# Nanobody design against the PABC domain of fission yeast poly(A)-binding protein

The target was the PABC domain of the cytoplasmic and nuclear polyadenylate-binding protein of Schizosaccharomyces pombe. Its site was a mostly helical surface mixing hydrophobic and charged residues.

Target sequence: PERFTAADLAAVPEESRKQVLGELLYPKVFVREEKLSGKITGMLLEMPNSELLELLEDDSALNERVNEAIGVLQEFVD

Starting nanobody (VHH): QVQLVESGGALVQPGGSLRLSCAASGFLFRISGMRWYRQAPGKEREWVAGIMAGSSTIKYEDSVKGRFTISRDDARNTVYLQMNSLKPEDTAVYYCAKPKFTRGGDEELYWGQGTQVTVSS

Predicted starting complex, target first:
């Protein structure tokens, strides 16, 4: 229920920031794509941290990025 | 450094119950998803159950649904697997795991050392 802000992320050691953002994104990705959720989360982490913080607050934008990642994986896996 | 330490494995009779615990440290447990896997002799390690942060989503492998319950205690940094109505087919080393997120779409896991569960008639 609490918001995770840029200040919260800045308190995290730099080397751990992507892992923290992944942990926060993962449940939201899991709801959409259970089987590929880890892979999709990893793909999303290529984005800048500032954009990832925005996705955490905007489910519609996040879903669009997840759909893009699914499309890439379907093309690549086949 | 991430550490996951399983405990509670034992020899039990078919139909029995057992509760596994996984003590976690070295990461922010309350926001992390946790999973249980198992590996029977000569078989690949297979996913058993998963629980998301705050117990928001819980999922089970079909063969354990209704018999196993995953839960978490964020105050104690511990995840549990309550196993009821145990069958010989449940015999395996049980592992606690958590996702390790790497850039570029690869999913890796942090693993515990495992705890042996043996169900023997």
């Amino acid at each position: 229920p609490e918001r995770f802000t840029a200040a919260d992320l800045a308190a995290v050691p730099e080397e751990s920031r992507k892992q923290v953002l992944g942990e926060l994104l993962y449940p939201k990705v899991f709801v959409r794509e259970e089987k590929l959720s880890g892979k999709i989360t990893g793909m999303l982490l290529e984005m800048p941290n500032s954009e990832l913080l925005e996705l955490l607050e905007d489910d519609s934008a996040l879903n669009e990025r997840v759909n893009e990642a699914i499309g890439v994986l379907q093309e690549f896996v086949d | 450094q991430v550490q996951l330490v399983e405990s509670g494995g034992a020899l039990v009779q078919p139909g029995g119950s057992l509760r596994l615990s996984c003590a976690a440290s070295g990461f922010l447990f309350r926001i992390s998803g946790m999973r249980w896997y198992r590996q029977a002799p000569g078989k690949e390690r297979e996913w058993v159950a998963g629980i998301m942060a705050g117990s928001s989503t819980i999922k089970y492998e079909d063969s354990v649904k209704g018999r196993f319950t995953i839960s978490r205690d964020d105050a104690r940094n511990t995840v549990y697997l309550q196993m009821n109505s145990l069958k010989p087919e449940d015999t395996a080393v049980y592992y606690c795991a958590k996702p390790k997120f790497t850039r570029g779409g690869d999913e890796e896991l942090y693993w515990g050392q495992g705890t042996q569960v043996t169900v023997s008639s």

All structures and outcomes here were computed, and none was confirmed by experiment. Numbering is sequential along each chain and follows no antibody scheme.

Initially, the binder's CDR1 met target Glu23, Leu24 and Tyr26, while CDR2 reached target Phe30 and Glu34. In CDR3, Lys98 formed a salt bridge with target Glu23, and Phe101 lay between target helices.

## Design 1

Mutating lysine 59 to histidine in CDR2 and glutamate 107 to histidine in CDR3 was predicted to impair binding. Lys59 had rested against target Phe30 and Glu34, and Glu107 against target Gly38. The mutant could not be placed reliably, leaving the cause unclear.

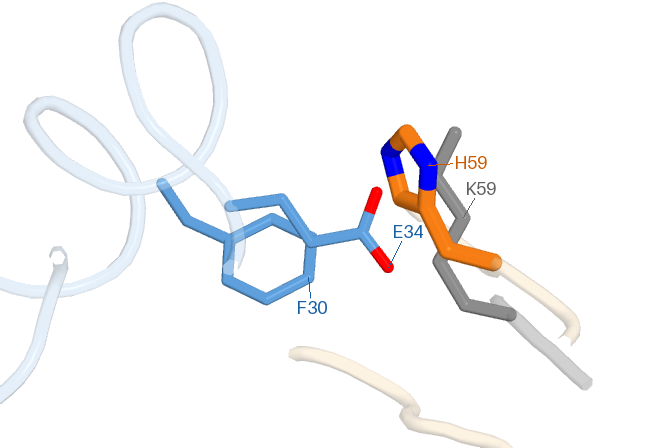
Lysine 59 to histidine near target Phe30 and Glu34, with the old side chain gray, the new one orange and target residues blue. Dashes in these pictures mark polar contacts in a single prediction; the description keeps to bonds found in a majority of the models.

## Design 2

With serine 32 to tyrosine in CDR1 and lysine 59 to arginine, the nanobody was expected to be a weaker binder. Ser32 had hydrogen-bonded to target Glu23, where a bulky ring may fit poorly. Without a dependable model of the complex, neither mutation could be singled out.

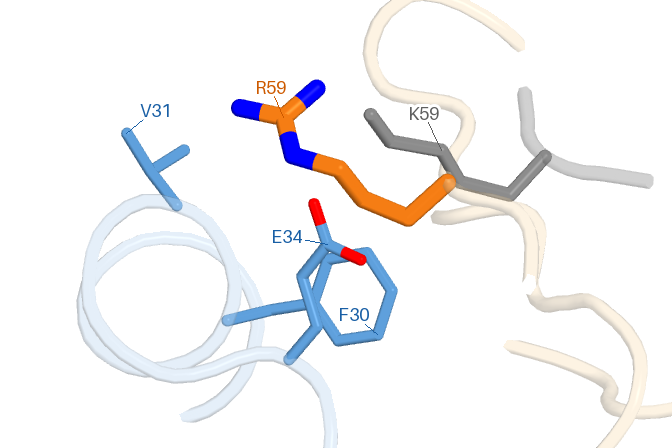
Lysine 59 to arginine near target Phe30, Val31 and Glu34.

## Design 3

Methionine 52 to valine in CDR2 and glycine 105 to tryptophan in CDR3 were together predicted to impair binding. Met52 had contacted target Tyr26 and Phe30, while Gly105 grazed target Lys39, Gly42 and Met43. Lost reach or crowding was plausible, but the new arrangement was uncertain.

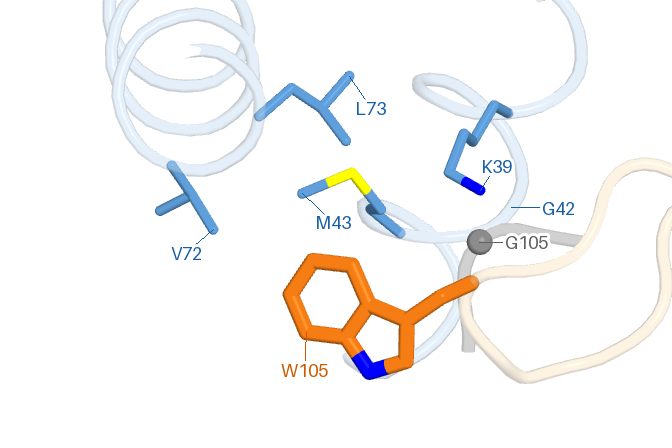
Glycine 105 to tryptophan near target Lys39, Gly42 and Met43.

## Design 4

The design carrying serine 32 to alanine and, in CDR3, proline 99 to leucine was expected to be a stronger binder than the start. Ala32 traded a hydrogen bond to target Glu23 for packing. Leu99 lost proline's backbone hydrogen bond to target Gln19 but reached Tyr26, and binder Ile31 gained target Val20. Added nonpolar contact may have outweighed the lost bonds. This became the best design so far.

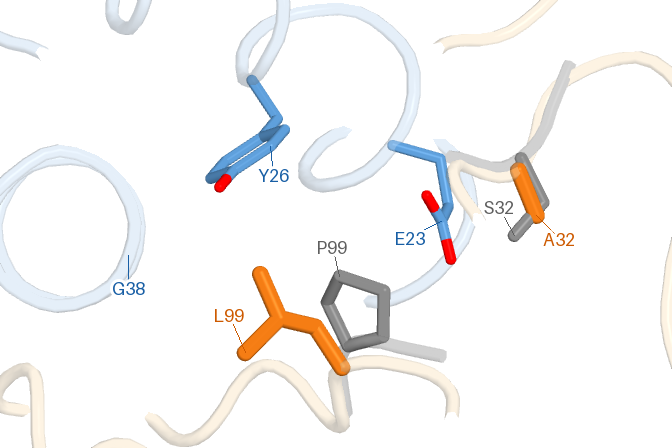
Proline 99 to leucine and serine 32 to alanine near target Glu23, Tyr26 and Gly38.

## Design 5

Threonine 57 to glycine in CDR2 and arginine 103 to proline in CDR3 were predicted to improve binding greatly. Gly57 gave up a marginal contact with target Phe30. Arg103 had only skimmed the surface, whereas Pro103 settled against target Lys18, Leu45 and Glu46. Proline may have stiffened the loop while removing a positive charge near that lysine, although its effect was not isolated. Both mutations joined the best design so far.

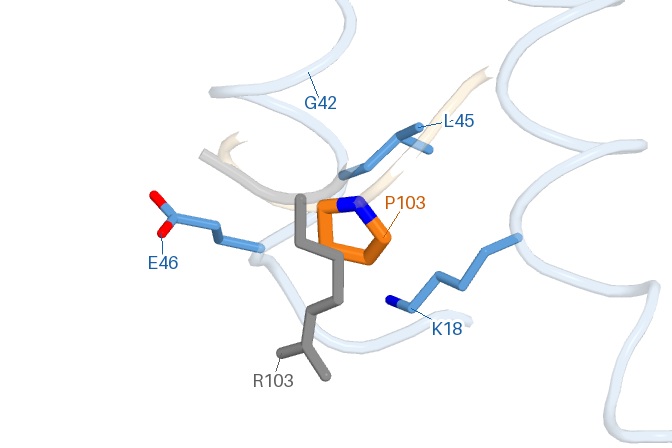
Arginine 103 to proline near target Lys18, Leu45 and Glu46.

## Design 6

Glycine 33 to alanine in CDR1, with methionine 52 to glycine and alanine 53 to proline in CDR2, left predicted binding about the same. Met52's contacts with target Tyr26, Pro27 and Phe30 disappeared, but Ala33 met the tyrosine and Pro53 the proline, perhaps compensating. The mutations were not kept.

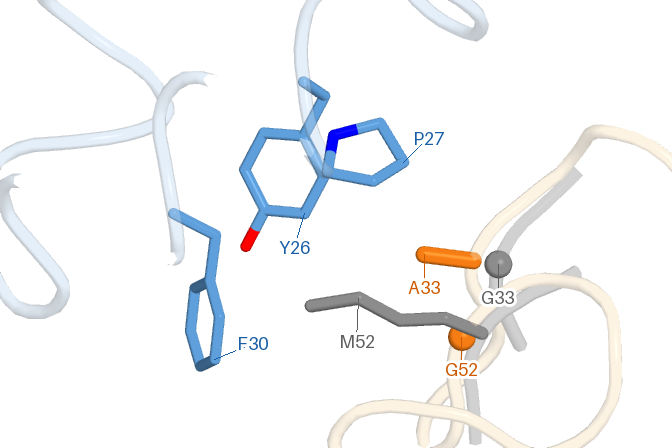
Methionine 52 to glycine and glycine 33 to alanine near target Tyr26, Pro27 and Phe30.

## Design 7

Two CDR3 mutations, phenylalanine 101 to histidine and aspartate 106 to threonine, were expected to make a weaker binder. His101 added a hydrogen bond to target Glu23 but no longer packed against Thr41 or Leu45. Thr106 lost aspartate's salt bridge to target Lys39. Either loss could have outweighed the new hydrogen bonds along the loop.

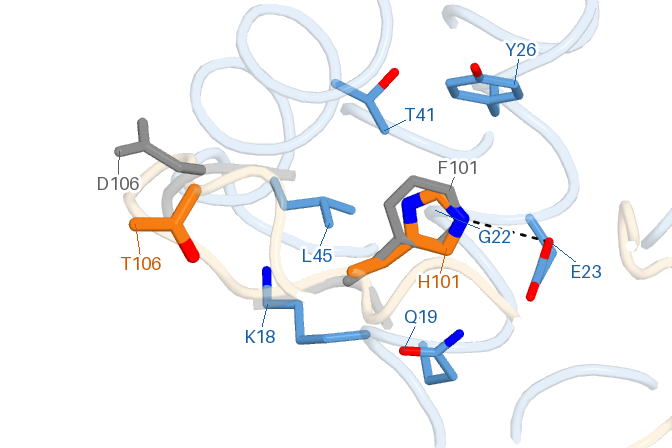
Phenylalanine 101 to histidine and aspartate 106 to threonine, with target Glu23, Tyr26, Thr41 and Leu45.

## Design 8

Changing arginine 35 to phenylalanine in CDR1 and proline 103 to leucine was predicted to impair binding severely. Phe35 could not replace arginine's hydrogen bond to target Tyr26, and Leu103 retained target Lys18 and Glu46 but lost Leu45. Binder Met52 also came away from target Pro27 and Phe30, suggesting a wider disturbance.

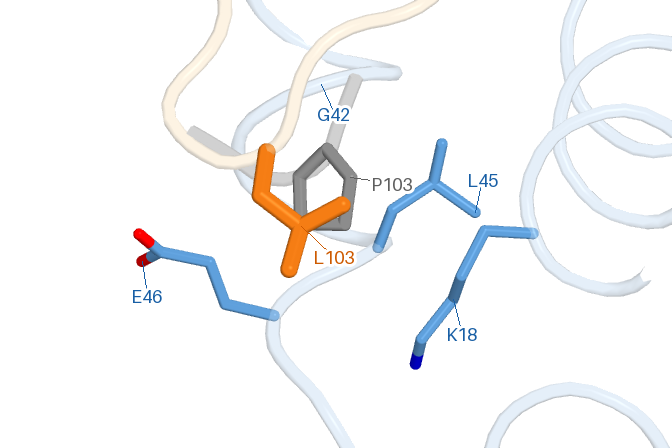
Proline 103 to leucine near target Lys18, Leu45 and Glu46.

## Design 9

Arginine 35 to valine, proline 103 to isoleucine and glutamate 107 to tyrosine gave what was expected to be a much weaker binder. Ile103 preserved proline's partners, and Tyr107 lay against target Gly38. However, Val35 lacked the hydrogen bond to target Tyr26, and binder Ile31 left target Val20, Glu23 and Leu24. New contacts from framework Trp47 to target Phe30 and Glu34 suggested that the nanobody had tilted.

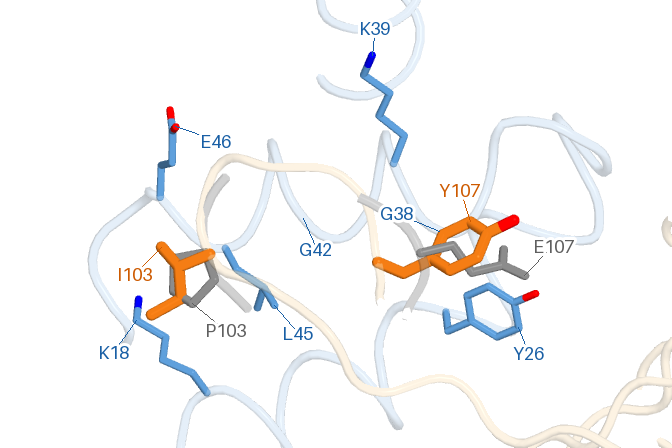
Proline 103 to isoleucine and glutamate 107 to tyrosine near target Lys18, Gly38, Leu45 and Glu46.

## Design 10

Pairing methionine 52 to glycine with leucine 99 to arginine made little difference to predicted binding. Gly52 shed methionine's contacts. Arg99 still lay against target Tyr26 and hydrogen-bonded to it, but lost the backbone bond to Gln19. Binder Leu28 and Ile31 reached target Phe4, possibly offsetting the losses. Design 5 remained the best design so far.

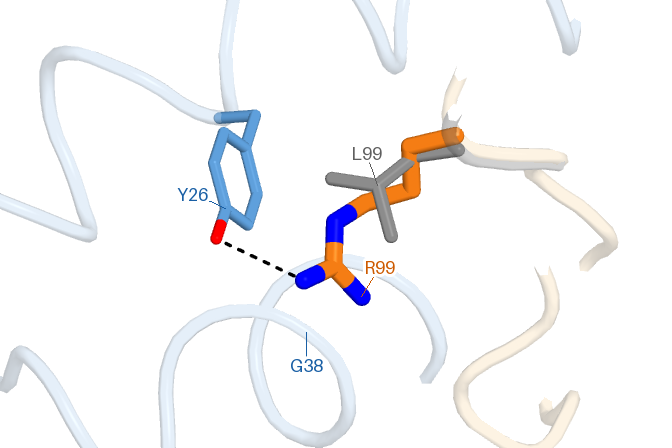
Leucine 99 to arginine near target Tyr26 and Gly38.

## Design 11

After isoleucine 31 to tyrosine in CDR1 and leucine 99 to valine, the nanobody was expected to be a far weaker binder. Tyr31 reached target Phe4 and kept Val20, but left Glu23 and Leu24. The shorter Val99 no longer packed against target Tyr26. Both changes plausibly loosened the fit along the same helix.

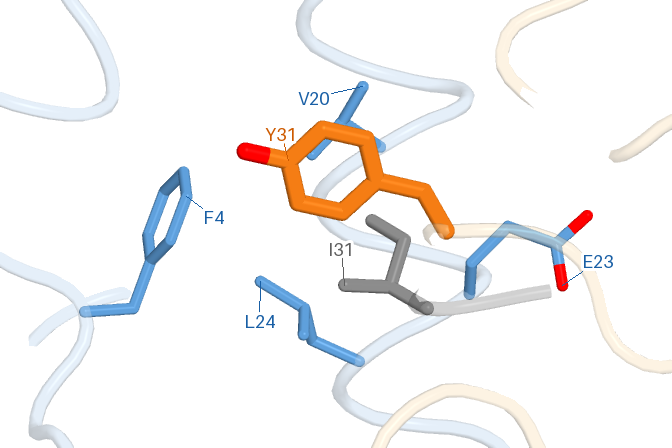
Isoleucine 31 to tyrosine near target Phe4, Val20, Glu23 and Leu24.

## Design 12

Glycine 33 to aspartate and proline 103 to arginine were predicted to impair binding sharply. Asp33 met target Tyr26, which lost its hydrogen bond from binder Arg35. Of proline's partners, Arg103 kept only target Glu46. Repulsion may have contributed, since position 33 bordered target Glu23 and position 103 bordered target Lys18.

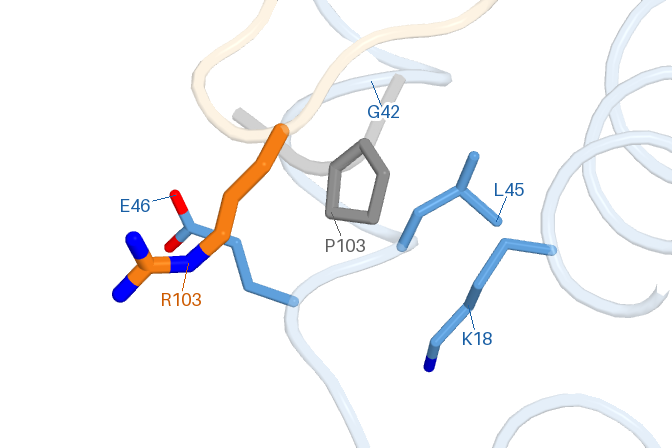
Proline 103 to arginine near target Lys18, Leu45 and Glu46.

## Design 13

Reverting alanine 32 to serine and leucine 99 to proline was expected to give a slightly weaker binder. Ser32 regained its hydrogen bond to target Glu23, while Pro99 kept the backbone bond to target Gln19 but lost Tyr26. As in design 4, covering that ring may have been worth more than serine's bond.

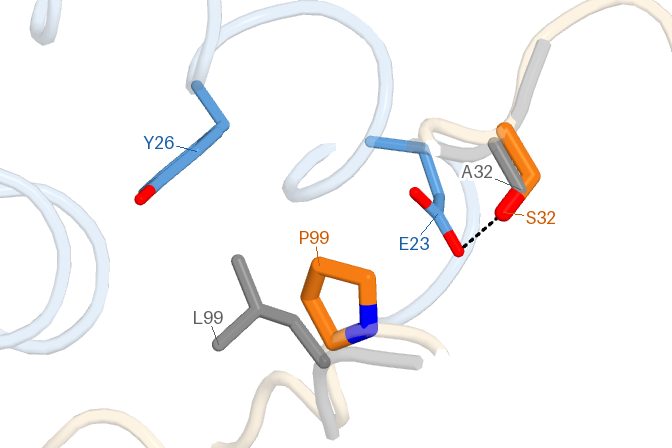
Leucine 99 to proline and alanine 32 to serine near target Glu23 and Tyr26.

## Design 14

Phenylalanine 101 to serine, combined with proline 103 to aspartate, was predicted to impair binding greatly. Phe101 had spanned target Gln19, Gly22, Glu23, Tyr26, Thr41 and Leu45. Serine was probably too small for that space, and aspartate may have been repelled by target Glu46, but no reliable complex emerged to show this.

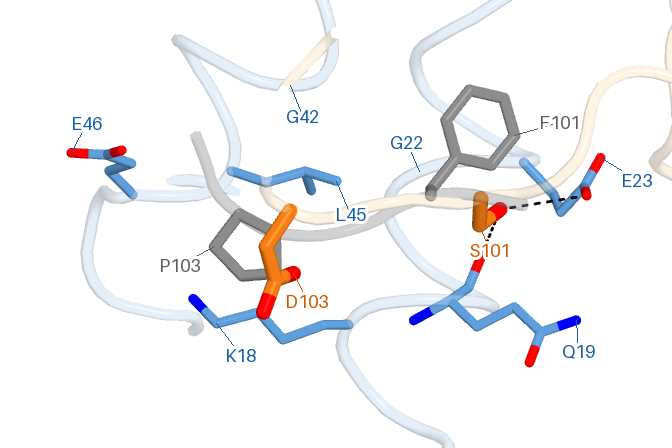
Phenylalanine 101 to serine and proline 103 to aspartate near target Gln19, Gly22, Leu45 and Glu46.

## Design 15

With glycine 33 to glutamate and proline 103 to arginine, a much weaker binder was expected. Glu33 hydrogen-bonded to target Tyr26. Arg103 retained proline's partners but brought its positive charge close to target Lys18. That repulsion, and the loosening of binder Leu99 and Phe101 from target Gln19, may have outweighed the new bonds.

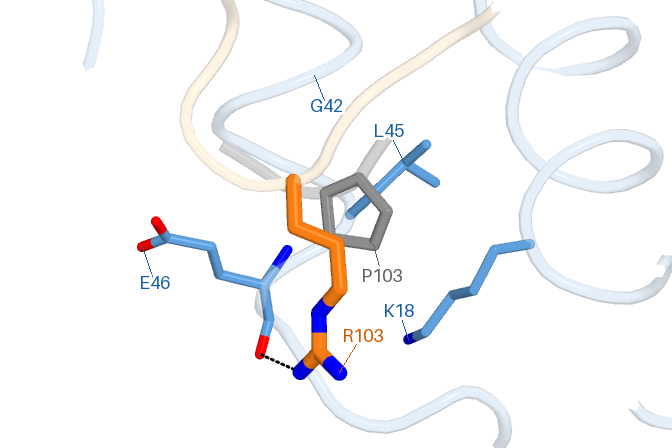
Proline 103 to arginine beside target Lys18, Gly42, Leu45 and Glu46.

## Design 16

Alanine 32 to serine, leucine 99 to isoleucine and proline 103 to arginine were predicted to impair binding heavily. Ser32 bonded to target Glu23, and Ile99 preserved leucine's contacts. Arg103 formed a salt bridge with target Glu46 but left Lys18 and Leu45, making the loss of proline the likeliest, though unproven, cause.

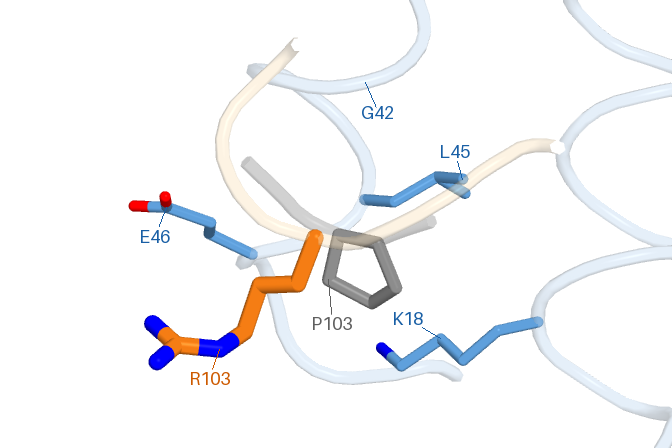
Proline 103 to arginine with target Lys18, Leu45 and Glu46.

## Design 17

Mutating alanine 32 to serine and glycine 33 to alanine left predicted binding essentially unchanged. Both original residues had only brushed target Glu23. Ser32 now hydrogen-bonded to it and Ala33 met target Tyr26, so the contacts did not explain the lack of gain. Neither mutation was kept.

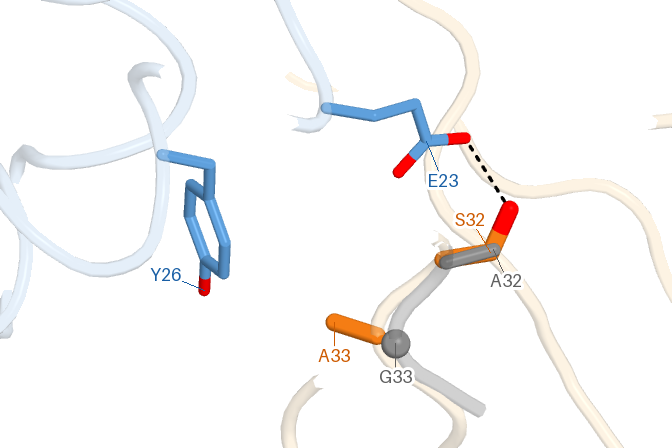
Glycine 33 to alanine and alanine 32 to serine near target Glu23 and Tyr26.

## Design 18

Leucine 28 to isoleucine in CDR1, methionine 52 to glycine and alanine 53 to proline were predicted to improve binding over design 5, and all were kept. Ile28 packed against target Phe4, where leucine had made no lasting contact. Gly52 lost methionine's contacts, while Pro53 met target Pro27. Binder Asp106 exchanged its salt bridge with target Lys39 for packing and a bond to its backbone. Design 6 had shared the CDR2 mutations without a gain, which pointed to Ile28, although that design also differed at position 33.

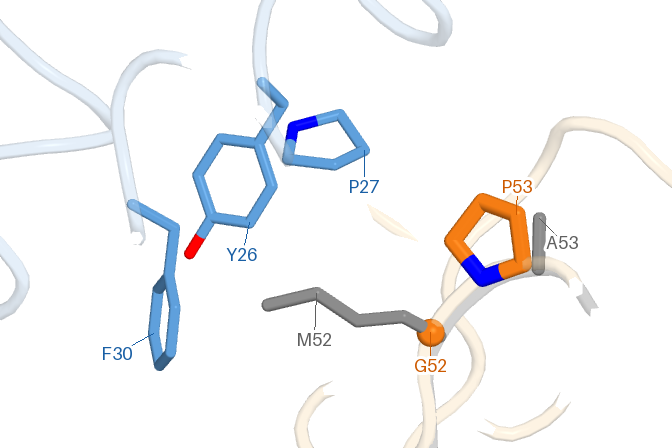
Methionine 52 to glycine and alanine 53 to proline near target Tyr26, Pro27 and Phe30.

## The final design and what the target favored

Design 18 was the best overall and was expected to be a far stronger binder than the start. It carried the new residues Ile28, Ala32, Gly52, Pro53, Gly57, Leu99 and Pro103.

Final sequence: QVQLVESGGALVQPGGSLRLSCAASGFIFRIAGMRWYRQAPGKEREWVAGIGPGSSGIKYEDSVKGRFTISRDDARNTVYLQMNSLKPEDTAVYYCAKLKFTPGGDEELYWGQGTQVTVSS

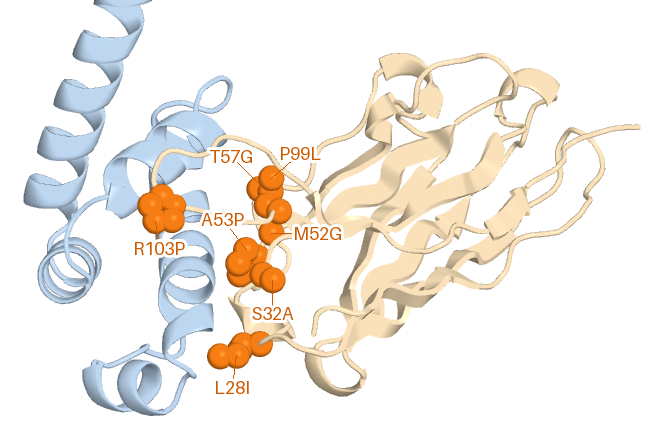
The final complex, with the target pale blue, the binder pale orange and side chains that differ from the start as orange spheres.

The predictions favored a largely nonpolar CDR3 core: an aromatic Phe101 reaching from target Gln19 to Leu45, a compact Pro103 against target Lys18, Leu45 and Glu46, and a side chain at 99 long enough to cover target Tyr26. In CDR1 they favored branched aliphatic residues, with Ile28 on target Phe4 and Ile31 on target Glu23 and Leu24. Small residues suited binder positions 32 and 33, and Met52 was dispensable when other contacts appeared, such as Pro53 on target Pro27.

Polar contacts surrounded this core. Binder Arg35 hydrogen-bonded to target Tyr26, and binder Gly104 paired backbones with target Gly42. Binder Arg30, Lys59 and Lys98 formed salt bridges with target Glu2, Glu34 and Glu23, respectively.

Because mutations always came in groups, preferences at single positions remained inferences. With that limit, the predictions favored avoiding charge at 103, acids at 33, tyrosine at 31 or 32, smaller polar residues at 101, and nonpolar replacements for Arg35.